Side-chain changes in a minibinder against a Streptomyces NUDIX hydrolase

The binder covered a surface of the target made of largely hydrophobic strand residues, bordered by loops and short stretches of helix. The target was a NUDIX hydrolase from an unclassified Streptomyces, and the binder was a helical protein of 82 residues. All structures and binding effects described here were computed rather than measured.

Target sequence: MAQNDDIELPAPVRRVGATVLVRDPTGAVLLVKAPRESEWGLPGGVAYEGETVAEAATRDLVEVTGLVRHLTLFAALDLIPAPRGSRSANGFDVVGDGGTLSAEEAARVAVPEGAEDRVAELRWVPLDQVELVAAGLVARRIRQAVAAFEHGQQPLLLNGLVAA

Starting binder sequence: MSDVERFESFLEFFLSSFPASSASGRALYDLAAEILAEIRRSSPEERERLFRSWHNAFLNSLLHLTKKDLVQFADIWLEFAR

Here is the predicted structure of the unmutated complex.
């Protein structure tokens, strides 16, 4: 389309996912399945305009899992480049460190009252089983975030692979 | 190129590109400038010892960015990595 410059098009919607990595004492990862999805992912959601990433991740964690966690550590940023030749904008997923719960805390995690339209199920998934329930991209992101915590690093990822 | 040299180059590119127009963006910009200055005045031994600390401090600050600032950061990083 050869439109002139005086037509102001809306900026492409930039998806910023704000998600949280929460583990139990065995190292299992808390995953969520939405009612219309077949695959599992990290608890989280999208950032509102004006929110910081930490604020968005904290709010969505409460809404999806009922957990109140203070997020001070960044686990990973995953950049999802738009397909070559598309008019879509790049996407971004942030993984914040939600820490490790005690066994007692982990046992009490359940879908919050009123969250059933966002969350069908919550599950503690052992790290070696994440690929069985999450798409490859999401699984790679989770593994890289966990590995980075073990080495005190916060990776920048490209499609779930370490880039920097 | 070593990890600290690549990080130094990234910080130089970031500081020339990032608008620093909000409070959170300015805080990230100032931290980047401080880290770059510390890298430049450090010995090779100090750089090796402190790299993870500098790198982690910078990346943890991304949690305090708004959506707009994070998008600007990510676009700069992608351009640098290209």
């Amino acid at each position: 389309m050869a439109q002139n410059d005086d037509i102001e098009l809306p900026a492409p919607v930039r998806r910023v996912g704000a998600t949280v990595l929460v583990r139990d004492p065995t190292g299992a990862v808390l995953l969520v399945k939405a009612p219309r999805e077949s695959e599992w992912g990290l608890p989280g959601g999208v950032a509102y305009e004006g929110e910081t990433v930490a604020e968005a991740a904290t709010r969505d964690l409460v809404e999806v899992t009922g957990l109140v966690r203070h997020l001070t550590l960044f686990a990973a940023l995953d950049l999802i480049p738009a397909p070559r030749g598309s008019r879509s904008a790049n996407g971004f997923d942030v993984v914040g460190d939600g820490g490790t719960l005690s066994a007692e805390e982990a046992a009490r995690v359940a879908v919050p009252e009123g969250a059933e339209d966002r969350v069908a199920e919550l599950r503690w998934v052992p790290l070696d089983q994440v690929e069985l329930v999450a798409a490859g991209l999401v699984a790679r992101r989770i593994r890289q975030a966990v590995a980075a915590f073990e080495h005190g690093q916060q990776p920048l990822l490209l499609n779930g692979l370490v880039a920097a | 190129m070593s990890d600290v040299e690549r990080f130094e180059s990234f910080l130089e590119f970031f500081l020339s590109s990032f608008p620093a127009s909000s409070a959170s963006g300015r805080a990230l910009y100032d931290l980047a400038a401080e880290i770059l200055a510390e890298i430049r005045r450090s010995s090779p031994e100090e750089r090796e010892r402190l790299f993870r600390s500098w790198h982690n401090a910078f990346l943890n600050s991304l949690l305090h960015l708004t959506k707009k600032d994070l998008v600007q950061f990510a676009d700069i990083w992608l351009e640098f990595a290209r």

The starting binder met the target through helix 3, helix 4 and the loop between them. Each variant was made from the best design so far, and its changes were carried forward only where stated. All changes refer to binder residues.

The predicted consequence of L63T for complex formation was a loss. In helix 3, leucine had rested against target T72, L73 and F74, with backbone hydrogen bonds to V53 and A54. Threonine gave up target T72 and V53, suggesting that a short, branched side chain fitted this site less well.

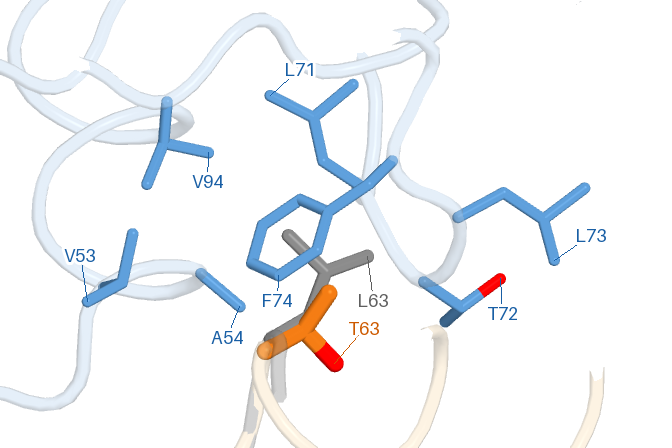
L63T beside target V53, A54, T72, L73 and F74, with the old side chain gray, the new one orange and target residues blue. Dashes in these pictures mark polar contacts in a single prediction; the text follows the consensus of the predictions, so the two can differ.

Predicted affinity after L65N was essentially unchanged. Both residues at this loop position bonded to target V53 from backbone to backbone, an interaction that presumably depended little on the side chain.

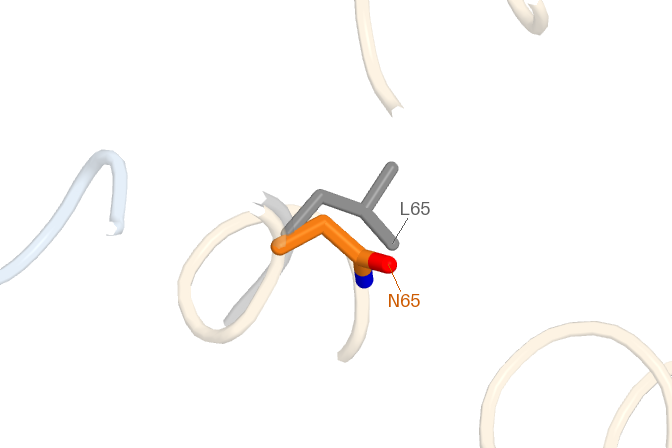
L65N, with no target residue near enough to be shown.

Computation placed R52K above the starting design, and it was kept. In helix 3, lysine preserved arginine's positive charge and its hydrogen bond to the backbone of target H151, while binder W77 lost contact with target L79. These contacts did not explain the gain.

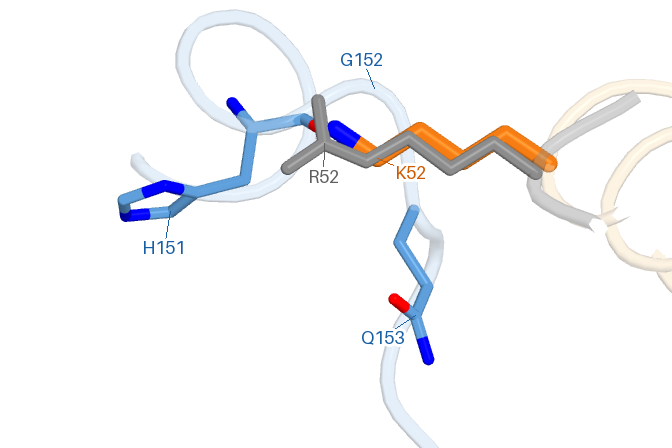
R52K beside target H151, G152 and Q153.

H64P was predicted to weaken binding greatly. Both residues only grazed target T52, but neighboring binder L63 lost its backbone bond to target V53, even as contacts formed earlier in helix 3. Proline lacks an amide hydrogen and restricts the backbone, so it may have distorted the end of that helix.

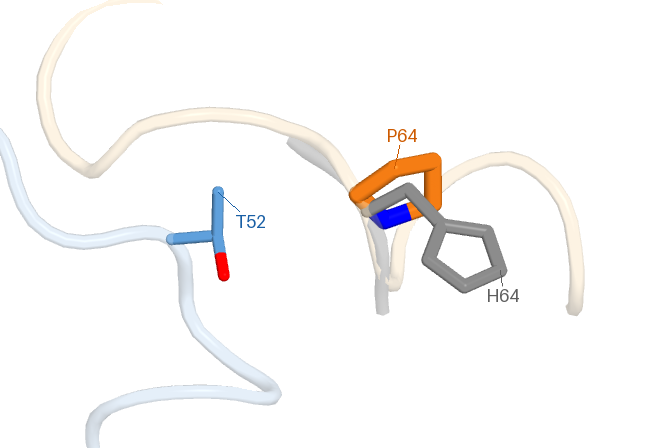
H64P beside target T52.

K68E+V71I+A74G brought a computed gain in complex formation, and all three helix 4 changes were retained. The larger isoleucine kept valine's contacts with target R14 and F92 and also reached V16. Glycine largely withdrew from target F92, and glutamate, replacing a lysine with no stable partner, lay near the like charge of target E49. Better hydrophobic packing may have outweighed these apparent costs, but no change was tested alone.

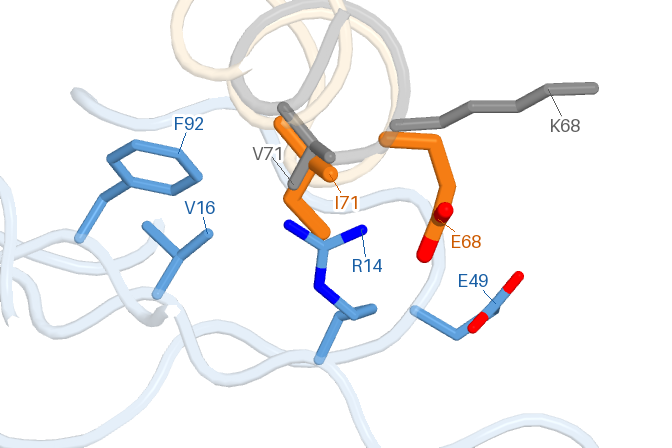
V71I and K68E beside target R14, V16, E49 and F92.

Modelled affinity after K52Y+L63V+G74A was sharply reduced. Tyrosine exchanged the bond to the target H151 backbone for one to Q153. Valine lacked the backbone bond to target V53, and binder N60 lost its bond to target F74. Alanine restored packing against target F92. The result was consistent with a poor fit for short, branched residues at binder position 63, although the cause was not isolated.

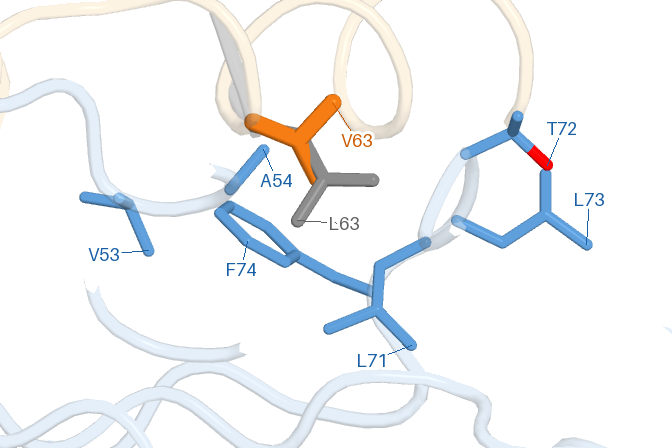
L63V beside target V53, A54, L71, T72, L73 and F74.

The prediction put N60H+E68D far below the best design so far. In helix 3, histidine kept asparagine's hydrogen bonds to target Q154 and the F74 backbone and added packing against Q154. Aspartate, like glutamate, sat near target E49. The contacts offered no clear reason for so large a loss.

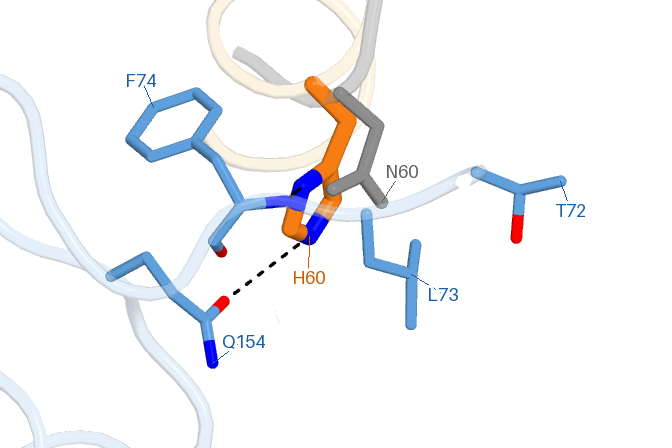
N60H beside target T72, L73, F74 and Q154.

L65S+G74Y+W77M greatly weakened predicted binding. Serine preserved the loop's backbone bond. In helix 4, tryptophan had spread over target L79, L156, L157, L158 and A163, whereas methionine reached only L79 and L156. Tyrosine met target L79, N90 and F92, but binder I71 lost target V16 and F92, and binder L78 lost target L79. Crowding by tyrosine, removal of the tryptophan ring, or both may have been responsible.

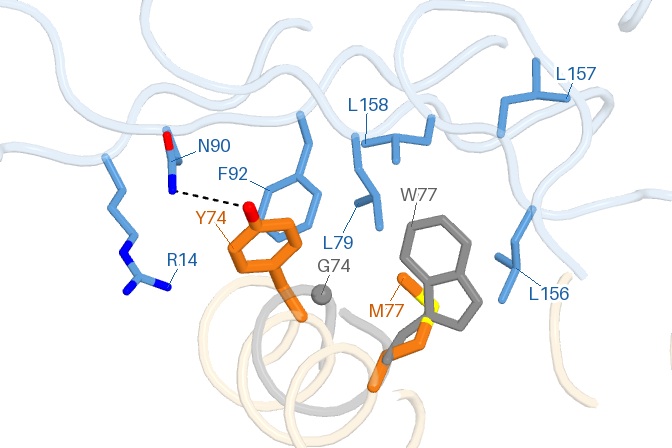
W77M and G74Y beside target L79, N90, F92, L156, L157 and L158.

R6E+L59V made no appreciable difference to computed complex formation. In helix 1, glutamate touched target A164 without arginine's hydrogen bond to its backbone. In helix 3, the shorter valine held target F74 and Q154 but lost L156. New helix 4 contacts with target L77, P81 and N90 may have compensated.

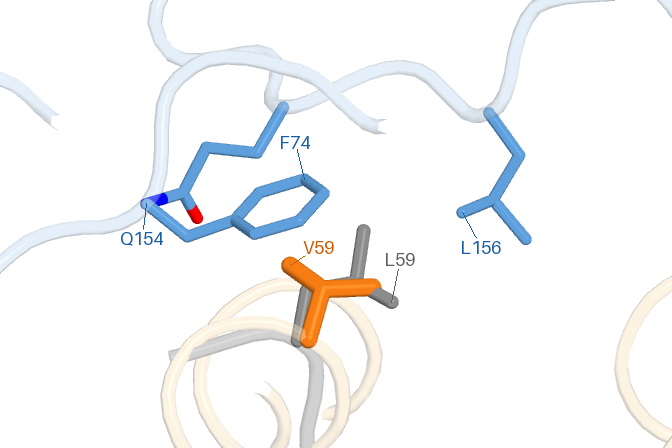
L59V beside target F74, Q154 and L156.

Predicted affinity improved after L59V+K67R, and this variant became the best design so far. Valine again gave up target L156. At the start of helix 4, arginine preserved lysine's bonds to the backbones of target R14 and E51 and extended its packing from V16 and A47 to R14 and Y48. Binder H55 and D75 also gained hydrogen bonds. The broad, flat guanidinium group plausibly suited this site, although K67R was never tested alone.

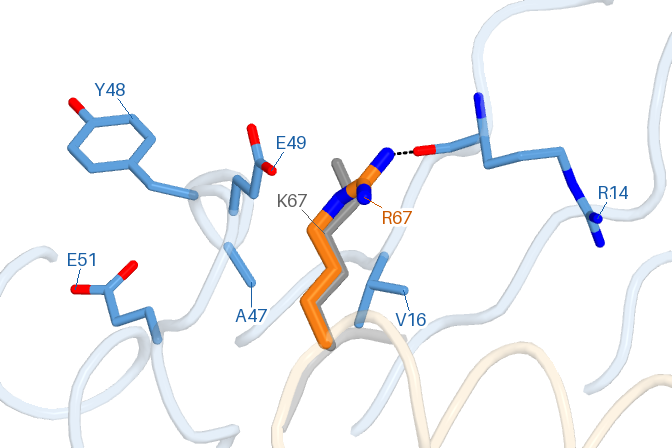
K67R beside target R14, V16, A47, Y48, E49 and E51.

Computation ranked R6E+R67L+W77F below the best design so far. Glutamate had no lasting contact in place of the bond to target A164. Leucine packed among target V13, A47, Y48, E51 and V53, but its side chain could not bond to the R14 backbone. Phenylalanine kept target L79 and L156 and added A163 and A164. The lost hydrogen bonds, including that from binder H55 to target Q154, may have outweighed the new packing.

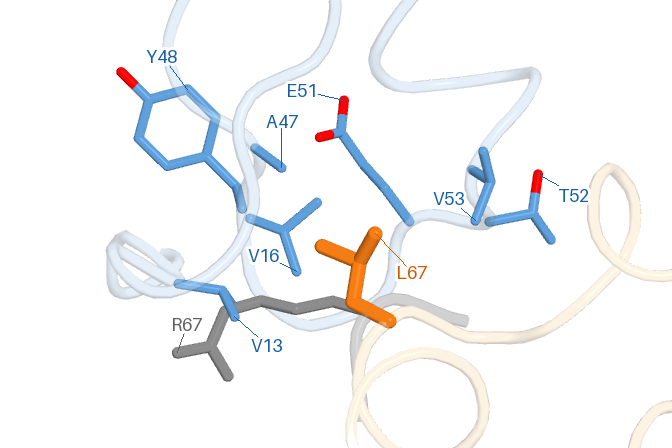
R67L beside target V13, V16, A47, Y48, E51 and V53.

F51L+N60Q+L78W had little predicted effect on binding. In helix 3, leucine lost only phenylalanine's marginal contact with target Q153, while glutamine kept the bond to target F74 and traded Q154 for the T72 backbone. In helix 4, tryptophan held target L79 and P81 but exchanged N90 and F92 for L158. These trades may have roughly cancelled.

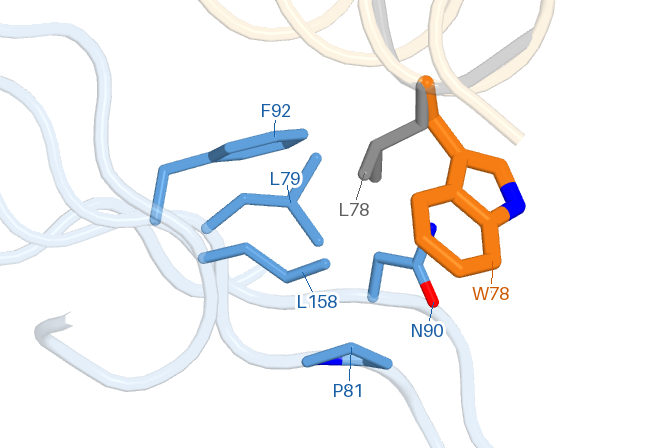
L78W beside target L79, P81, N90, F92 and L158.

For L63Y+W77D, the modelled consequence was a large loss in complex formation. Tyrosine stayed on target F74 but shifted from T72 and L73 toward V53, A54, L71 and G96. Aspartate left target L79 and L156 and merely brushed N159, and binder K52 and H55 lost their bonds to the target backbone. Replacing an aromatic ring with a charge beside target leucines was probably costly, although tyrosine may also have contributed.

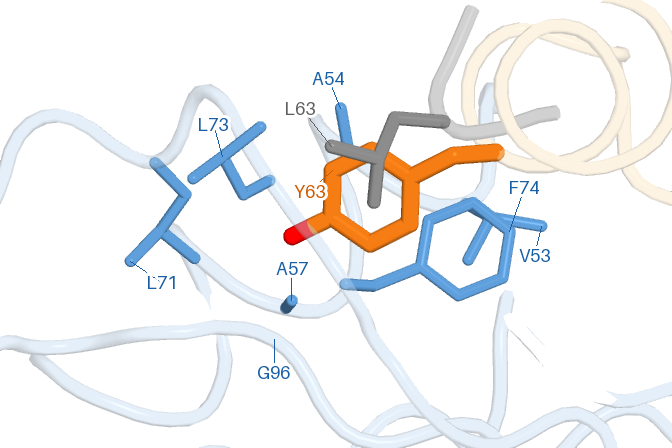
L63Y beside target V53, A54, L71, L73, F74 and G96.

Computed affinity after W77F alone was improved, and the change was kept. Phenylalanine retained target L79 and L156 and reached A163 and A164, while binder H55 also met target A164. Some helix 3 packing against target T72 and L73 was lost. The smaller ring appeared to fit better against the end of the target chain, which suggested that the earlier loss with R6E+R67L+W77F arose from one or both of its other changes.

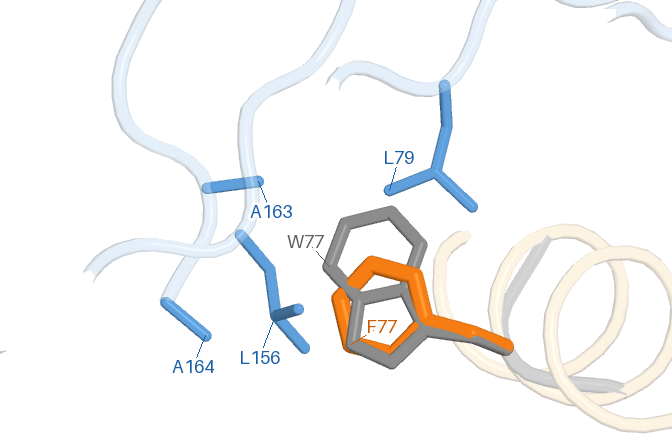
W77F beside target L79, L156, A163 and A164.

The prediction placed Q72N about level with the best design so far. Neither amide at this helix 4 position made a persistent contact with the target, so shortening it probably left the interface undisturbed.

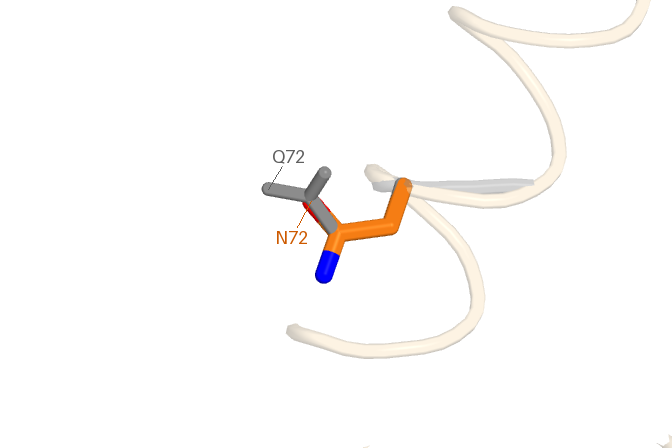
Q72N, with no target residue close enough to appear.

H64P+R67A was expected to weaken binding severely. Proline again scarcely met target T52. Alanine kept the backbone bond to target E51 and touched V13 and V16, but lost arginine's bond to R14 and its packing against R14, A47 and Y48. Because H64P alone had already caused a large predicted loss, the share due to R67A remained uncertain.

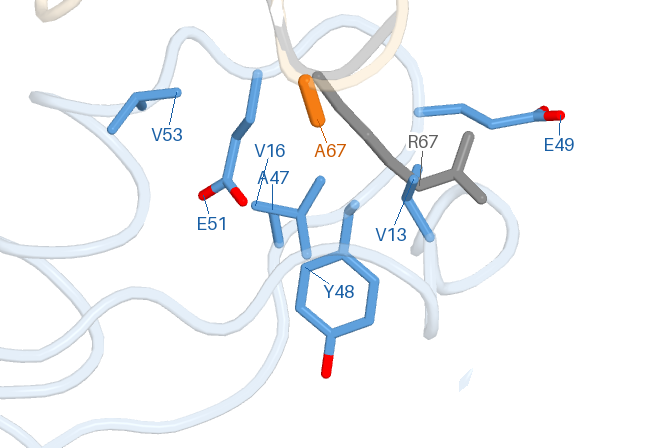
R67A beside target V13, V16, A47, Y48 and E51.

The best design overall carried R52K+L59V+K67R+K68E+V71I+A74G+W77F. Its predicted binding was far better than that of the starting design, and its interface was modelled with confidence.

Final binder sequence: MSDVERFESFLEFFLSSFPASSASGRALYDLAAEILAEIRRSSPEERERLFKSWHNAFVNSLLHLTREDLIQFGDIFLEFAR

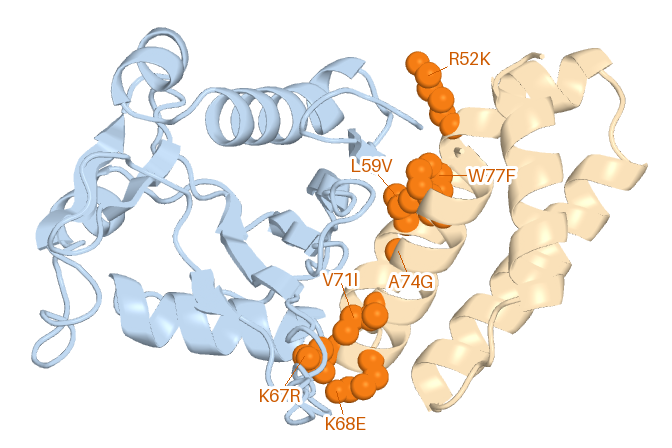
The whole final complex, with the target pale blue, the binder pale orange and side chains that differ from the start as orange spheres.

Taken together, the predictions favored hydrophobic packing on the target's strands, bordered by hydrogen bonds to its backbone. In binder helix 4, L70, I71, F73 and L78 covered target V16, L77, L79, F92 and V94, and binder D75 formed a salt bridge with target R14. Binder position 77 did best with an aromatic ring, phenylalanine over tryptophan. The best designs had arginine at position 67, where it could both pack and donate a hydrogen bond.

In binder helix 3, the predictions favored lysine at 52 and retained leucine at 63, with V59 and L62 joining it against target F74, and asparagines at 56 and 60 bonding to the target backbone. Binder positions 65 and 72 tolerated asparagine. The clearest things to avoid were proline at 64 and threonine at 63. Evidence from combined changes also argued, less directly, against valine or tyrosine at 63, histidine at 60, leucine or alanine at 67, tyrosine at 52 or 74, and methionine or aspartate at 77.